Reading an acidic helical face: binder mutations against a DUF3077 domain-containing protein

The residue to know at this site is a glutamate late in one of the target's helices, because several binder side chains crowd around it at once. The target is a DUF3077 domain-containing protein from Pseudomonas sp. R5(2019), and the binder is an 86-residue minibinder. Every structure and every binding outcome here comes from computation; nothing was measured at the bench.

Target sequence: MTTIHSKTATATFTTCNGSHDPLFAVREGVALEDALVHITNLLTGIEAVSHKACEHTSDSELKGLLWSNLHSAEAARSLAEALLDGMEEKALKQPCGLAE
Starting binder: GGEVRTSDVTVDSKGLSIDEAYEKLKEVAKRVLKERFGISESEIESIESDMARQKLEITLKNPNRRAVVRPKPRPGSIKMRFHVLN

Predicted starting complex, target first:
């Protein structure tokens, strides 16, 4: 059976609709745990911004868009947190320690 | 092997710096380990924070038992998930 790798592969981004070569990349070799923690931090920020923006507008259509954005970010953060919890439980059961 | 038991506790973090929050989490962890998992403070060798990975690493004197806490930030609070192996 093939073991799924627990580290990032290189992923480039920010081409401005193909106007130039990518400006940024996710570097390869970042541990999955570290990447997931950063993902939860980013999504928490999106939730906070969406919530605050919703409080500062009276436009009902815009509020609906912001609530939808908030709910999507909450779901994604919850998935990432669940993955982290599952990884922790697995690591605790293994005598050789954590996946690196 | 044993089973991993889990428990969740939410801690008020309003007005605390990150360092102050993690010190509070260590104190809460000692209390929860005793009250919910039967692990007295005398059984704990150390609790070390890893802020970058958002974890508290708990070293127990009994090598057959293992524990870790994963803090999850929330607005004004921190949800602590305990994972304890018997």
């Amino acid at each position: 059976m093939t073991t799924i790798h627990s580290k990032t592969a290189t992923a480039t981004f920010t081409t401005c609709n193909g106007s130039h070569d990518p400006l940024f990349a996710v570097r390869e070799g970042v541990a999955l745990e570290d990447a997931l923690v950063h993902i939860t931090n980013l999504l928490t920020g999106i939730e906070a911004v969406s919530h605050k923006a919703c409080e500062h507008t009276s436009d009902s259509e815009l509020k609906g868009l912001l609530w939808s954005n908030l709910h999507s970010a909450e779901a994604a953060r919850s998935l990432a947190e669940a993955l982290l919890d599952g990884m922790e439980e697995k690591a605790l059961k293994q005598p050789c320690g954590l996946a690196e | 092997g044993g089973e991993v038991r889990t428990s969740d506790v939410t801690v008020d973090s309003k007005g605390l710096s990150i360092d102050e929050a993690y010190e509070k989490l260590k104190e809460v962890a000692k209390r929860v380990l005793k009250e919910r998992f039967g692990i007295s403070e005398s059984e704990i060798e150390s609790i070390e924070s890893d802020m970058a990975r958002q974890k508290l690493e708990i070293t127990l004197k009994n090598p057959n038992r293992r524990a870790v806490v994963r803090p999850k930030p929330r607005p004004g609070s921190i949800k602590m998930r305990f994972h304890v192996l018997n």

That glutamate is E88. Around it the target shows more acid (E33, D34, E81, D85, E89), with a greasy spot at L92 and one basic residue, R77. The starting binder answers with a row of basic side chains: R53, K55, R70, K72, R74 and R81. Its V4, V68 and H83 pack around L92, Q54 sits against V37 and N41, and R66 reaches the target's backbone at L92 and Q94. Each trial below is compared with the working design, meaning the best one so far.

1. Trial 1 makes one mutation, G1->S, at the binder's first residue. G1 lies in a loop and has no steady contact with the target. Predicted affinity is essentially unchanged, and the working design stays as it was. S1 has no steady contact either, so a small polar side chain here probably has nothing on the target to act on.

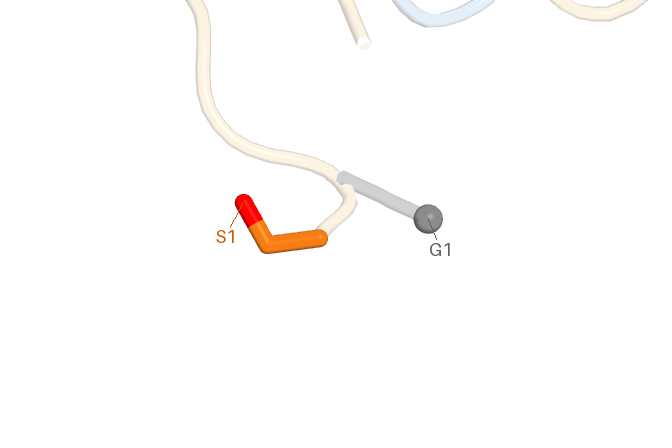
Close-up of G1->S, with the old binder laid onto the new pose, the old side chain in gray and the new one in orange; no target residue is close enough to be drawn. Only one of the repeated predictions is pictured each time, with dashes for its possible hydrogen bonds; the description keeps to bonds found in a majority of the models.

2. Trial 2 combines R66->H and R74->L, both on strand 4. R66 hydrogen-bonds to the target's backbone at L92 and Q94 and packs against L92, while R74 forms a salt bridge with E81 despite sitting near the like-charged R77. Predicted affinity is far lower, so neither mutation is kept. The model offers no pose reliable enough to read new contacts from. One likely factor is that leucine has no charge to offer E81, but the pair can't be separated.

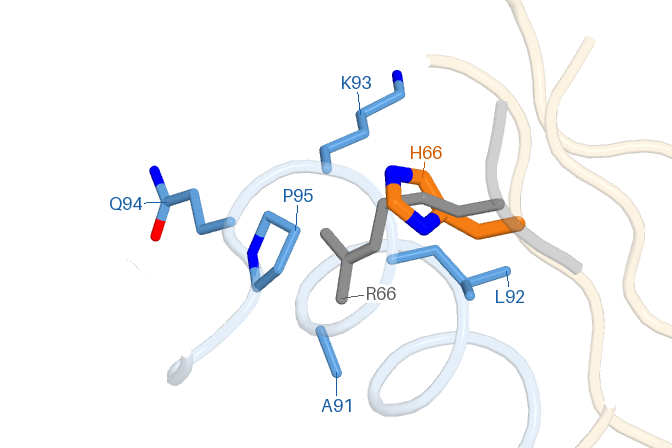
Close-up of R66->H, with target residues A91, L92, K93, Q94 and P95 drawn.

3. Trial 3 returns to the same two positions with R66->N and R74->K. The arginines start from the contacts just described: backbone and L92 for R66, E81 for R74. This time predicted affinity is lower, and the working design is again retained. N66 still packs against L92 but loses the backbone hydrogen bonds. K74 keeps its positive charge near R77 yet no longer pairs with E81, and neighboring K72 stops packing on E81. The shorter reach of asparagine may contribute, though the trial doesn't isolate it.

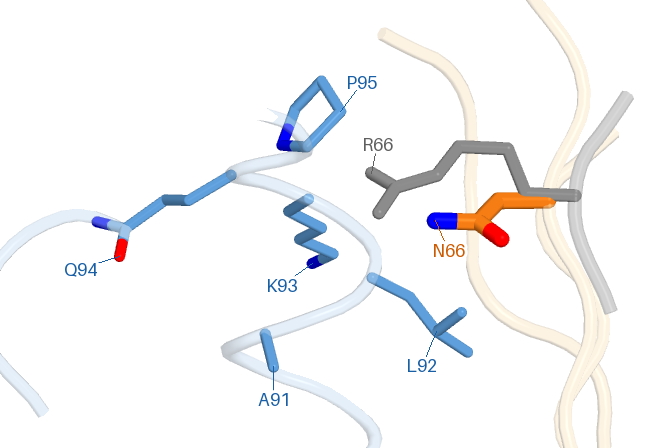
Close-up of R66->N, with target residues A91, L92, K93, Q94 and P95 drawn.

4. Trial 4 changes three basic residues together: K55->L on strand 3, R70->A on strand 4 and R81->F on strand 5. K55 and R70 both form salt bridges with E33 and E88, R70 also packs on L84, and R81 pairs with D85. The result is a far lower predicted affinity, and all three mutations are dropped. No dependable pose emerges. Removing three positive charges that face acids is a plausible cause, with the share of each unknown.

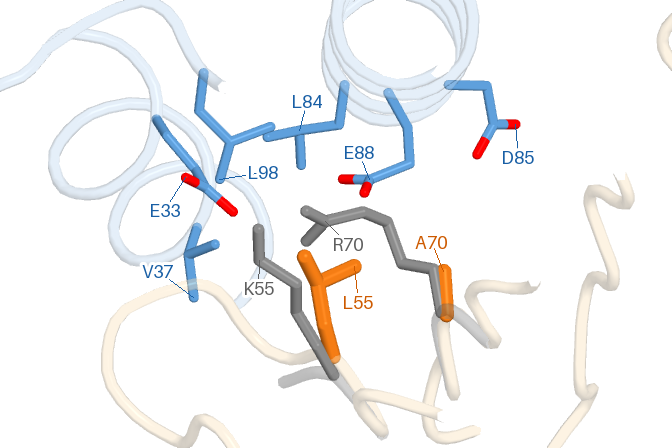
Close-up of R70->A and K55->L, with the variant laid onto the earlier design's pose and target residues E33, V37, L84, D85, E88 and L98 drawn.

5. Trial 5 pairs K55->H with H83->N. K55 bridges E33 and E88; H83, on strand 5, packs against D85, E88 and L92. Predicted affinity drops, and the working design doesn't change. H55 keeps only a hydrogen bond to E88, and N83 packs on L92 alone. Both positions lose contacts, perhaps because histidine carries a weaker positive charge than lysine and asparagine is smaller than histidine.

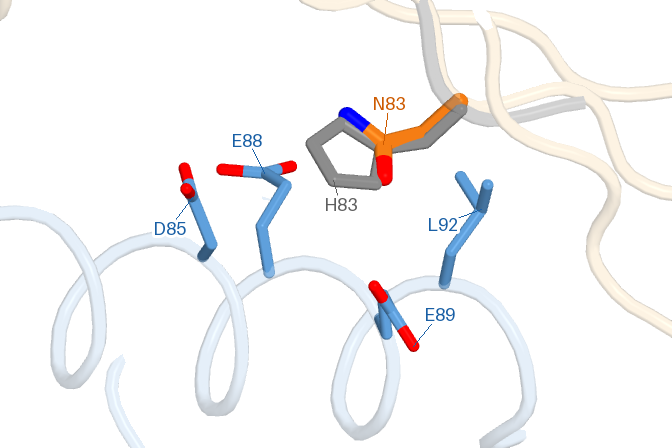
Close-up of H83->N, with target residues D85, E88, E89 and L92 drawn.

6. Trial 6 is a single mutation, E27->A, on the binder's helix 1. E27 has no steady contact with the target. Predicted affinity barely moves, and the working design keeps E27. A27 is equally out of touch with the target, which is consistent with the small effect of removing this charge.

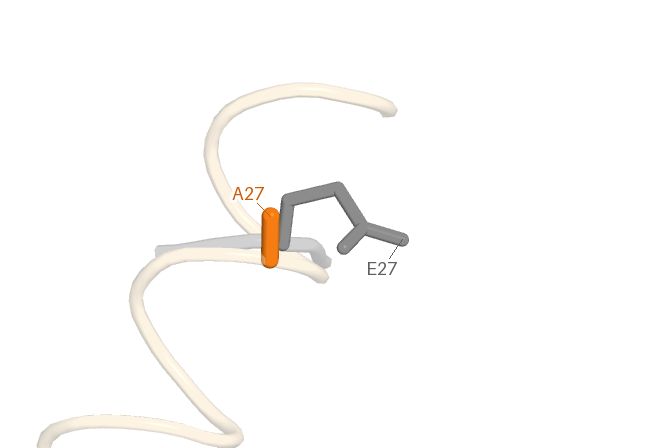
Close-up of E27->A; no target residue is close enough to be drawn.

7. Trial 7 tests D12->P on strand 1, another position without a steady target contact. Proline is a risky residue in a strand, since it restricts the backbone and lacks the usual backbone NH. Even so, predicted affinity comes out about level, and D12 stays. P12 makes no steady contact, and nothing at the interface speaks for or against it.

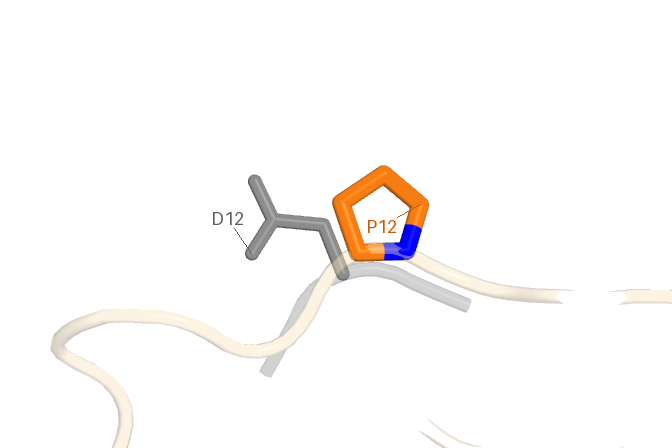
Close-up of D12->P; no target residue is close enough to be drawn.

8. Trial 8 brings together V4->N, R53->K and R66->V. V4 is a loop residue packed on E89, L92 and K93; R53, in another loop, forms a salt bridge with D34; R66 holds the backbone at L92 and Q94. Predicted affinity falls a long way, and the working design is left alone. Again the new pose can't be trusted. Valine's side chain cannot hydrogen-bond as R66 does, which may matter, but the three mutations are entangled.

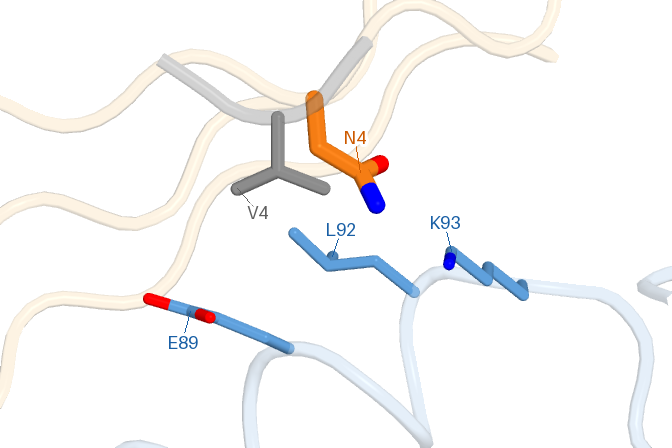
Close-up of V4->N, with target residues E89, L92 and K93 drawn.

9. Trial 9 makes R53->V and Q54->H, side by side. R53 pairs with D34, and Q54 packs on V37 while hydrogen-bonding to N41. The model returns a lower predicted affinity, so both original residues remain. H54 reproduces the contacts of Q54, whereas V53 only grazes E33, D34 and V37. The lost charge pairing at position 53 is therefore the likelier problem.

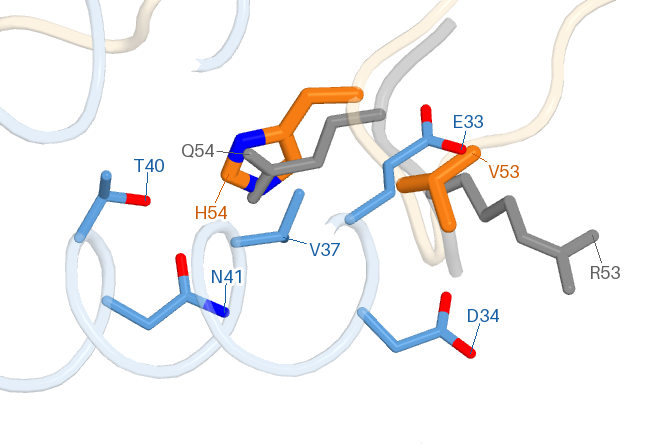
Close-up of Q54->H and R53->V, with target residues E33, D34, V37, T40 and N41 drawn.

10. Trial 10 combines R53->E, R66->Y and K72->E. R53 pairs with D34, R66 contacts L92 and the backbone there and at Q94, and K72 packs on E81 and forms a salt bridge with D85. Predicted affinity is much lower, and none of the three is carried forward. There is no pose firm enough to interpret. Two of the mutations swap a positive charge for a negative one opposite acids, so repulsion is a reasonable suspicion.

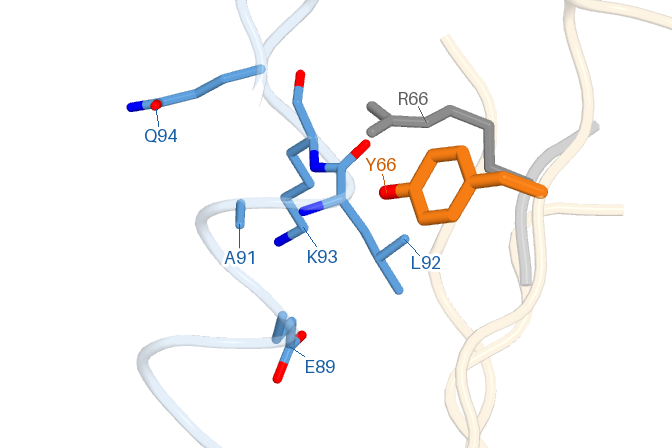
Close-up of R66->Y, with the variant laid onto the earlier design's pose and target residues E89, A91, L92, K93 and Q94 drawn.

11. Trial 11 makes A52->M and H83->F. A52 is a loop residue that just brushes V37, and H83 packs on D85, E88 and L92. Predicted affinity is higher, and both mutations enter the working design. M52 still only brushes V37, and F83 packs on the same three residues as before. A larger, greasier ring beside L92 may help, but the trial doesn't separate it from M52.

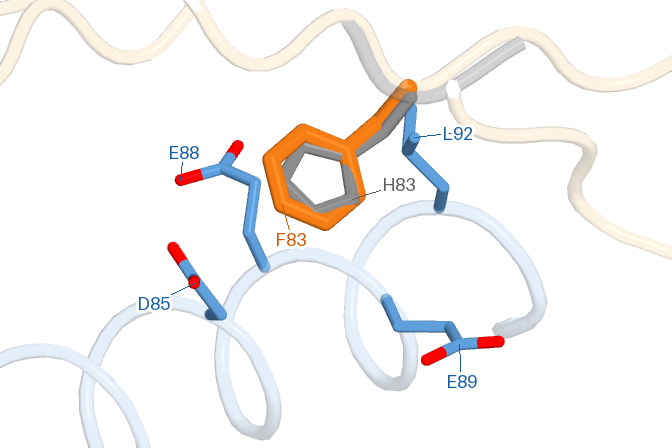
Close-up of H83->F, with target residues D85, E88, E89 and L92 drawn.

12. Trial 12 changes three neighbors: M52->V, Q54->T and K55->E. M52 grazes V37, Q54 packs there and hydrogen-bonds to N41, and K55 bridges E33 and E88. Predicted affinity is far lower, and the working design keeps M52, Q54 and K55. V52 still grazes V37, T54 now does little more, and E55 sits near the like-charged E88. R70 also trades its salt bridges with E33 and E88 for one with D85. Acid facing acid at position 55 is a probable contributor.

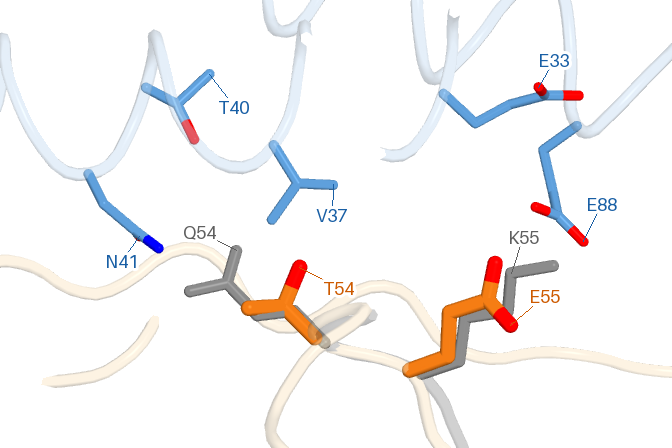
Close-up of K55->E and Q54->T, with target residues E33, V37, T40, N41 and E88 drawn.

13. Trial 13 combines G1->S, M51->K and R65->I, all in loops and all at positions with no steady target contact. Predicted affinity is higher, and the three mutations join the working design. S1, K51 and I65 still have no steady contact, so the interface doesn't explain the gain. G1->S alone made little difference in trial 1, which points toward the other two without settling the matter.

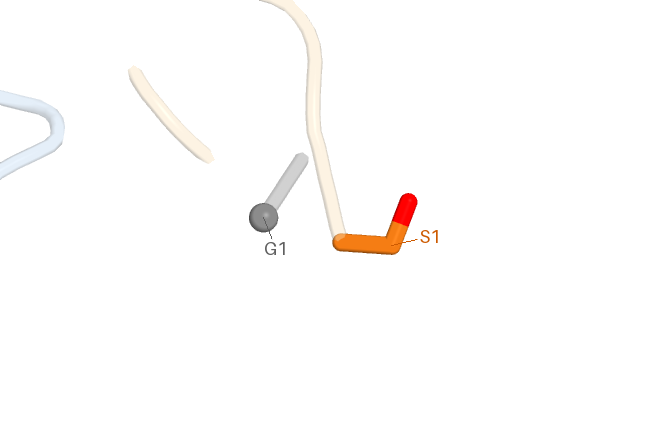
Close-up of G1->S, with the old binder laid onto the new pose; no target residue is close enough to be drawn.

14. Trial 14 pairs R70->K with V84->I on strand 5. R70 forms salt bridges with E33 and E88 and packs on L84 and E88; V84 just touches L92. Predicted affinity is roughly the same, and the working design keeps R70 and V84. K70 retains the packing and the E88 salt bridge but loses E33. I84 has no steady contact, and F83 no longer packs on E88. Keeping the positive charge at position 70 may be what limits the damage.

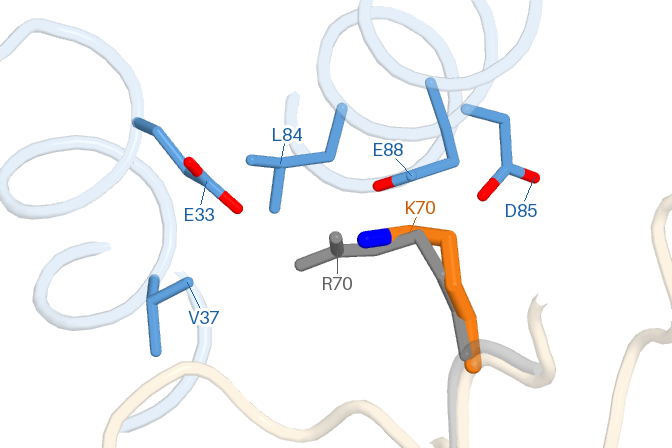
Close-up of R70->K, with target residues E33, V37, L84, D85 and E88 drawn.

15. Trial 15 is P71->L alone, on strand 4, where P71 has no steady target contact. Predicted affinity is higher, and L71 is carried forward. L71 doesn't contact the target steadily either; the one change at the interface is that R53 now also packs on E33. How a mutation at position 71 leads to that isn't clear from the contacts.

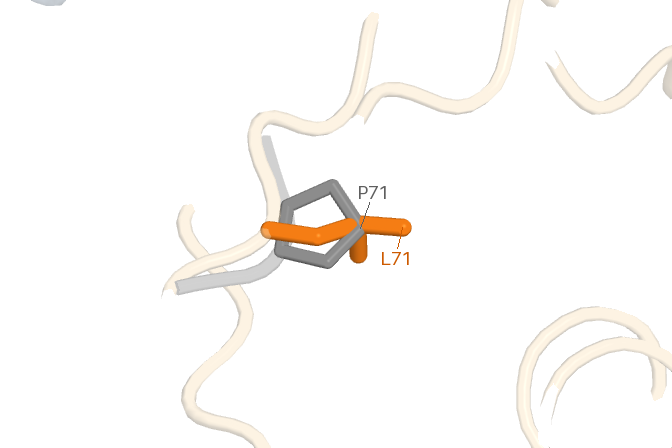
Close-up of P71->L; no target residue is close enough to be drawn.

16. Trial 16 combines M52->L, K72->D and R74->G. M52 brushes V37, K72 packs on E81 and pairs with D85, and R74 pairs with E81 near R77. Predicted affinity is far lower, and the working design stands. L52 still brushes V37, D72 sits close to the like-charged E81 and D85, and G74 has no steady contact. R70 turns from E33 and E88 toward D85. Lost positive charge beside E81 and D85 is the likely theme.

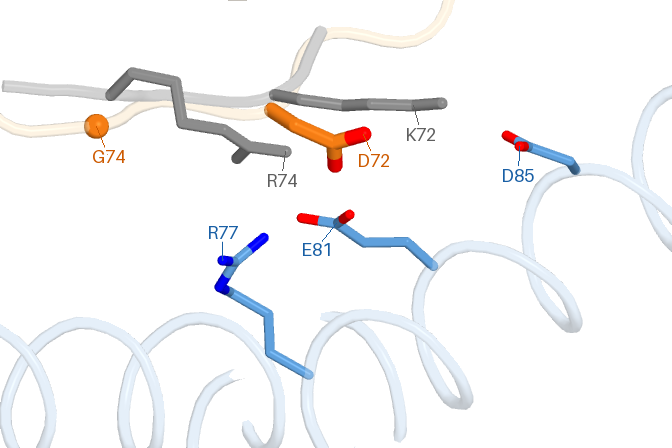
Close-up of K72->D and R74->G, with target residues R77, E81 and D85 drawn.

The best design is therefore the one from trial 15, carrying G1->S, M51->K, A52->M, R65->I, P71->L and H83->F. Its predicted affinity is far higher than the starting binder's, and its modelled interface is confident.

Final binder: SGEVRTSDVTVDSKGLSIDEAYEKLKEVAKRVLKERFGISESEIESIESDKMRQKLEITLKNPNIRAVVRLKPRPGSIKMRFFVLN

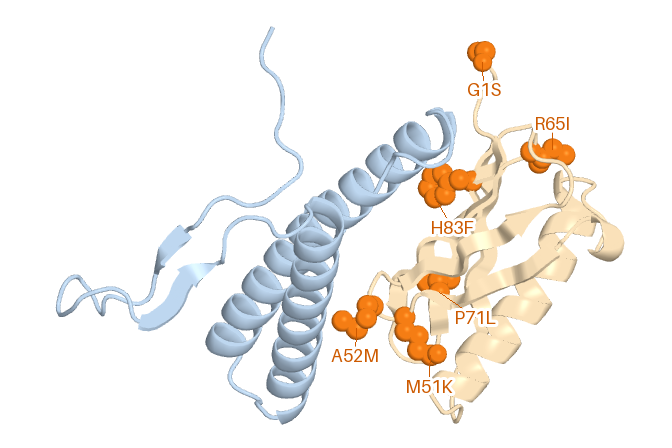
The whole final complex, with the target in pale blue, the binder in pale orange and the side chains that differ from the start as orange spheres.

What the predictions favor for this target is a positively charged binder face with a small greasy patch. Positions 53, 55, 70, 72, 74 and 81 sit opposite acids, and basic side chains suit them. Acidic replacements at 53, 55 and 72 appear only in trials with much lower predicted affinity, always alongside other mutations. Lysine is tolerated at 70, but the trials with lysine at 53 or 74 came out lower, so charge alone may not be enough. Position 66 favors arginine, which holds the target's backbone near L92; histidine, asparagine, valine and tyrosine all appear in losing combinations. Around L92, V4 and V68 supply greasy packing, though V68 was never varied, and an aromatic at 83 looks better than asparagine. Q54 suits V37 and N41, and threonine there loses the hydrogen bond. Avoid placing acids against this acidic face or stripping several basic residues at once. Finally, don't ignore positions away from the interface: P71->L raises predicted affinity without touching the target, for reasons the contacts leave open.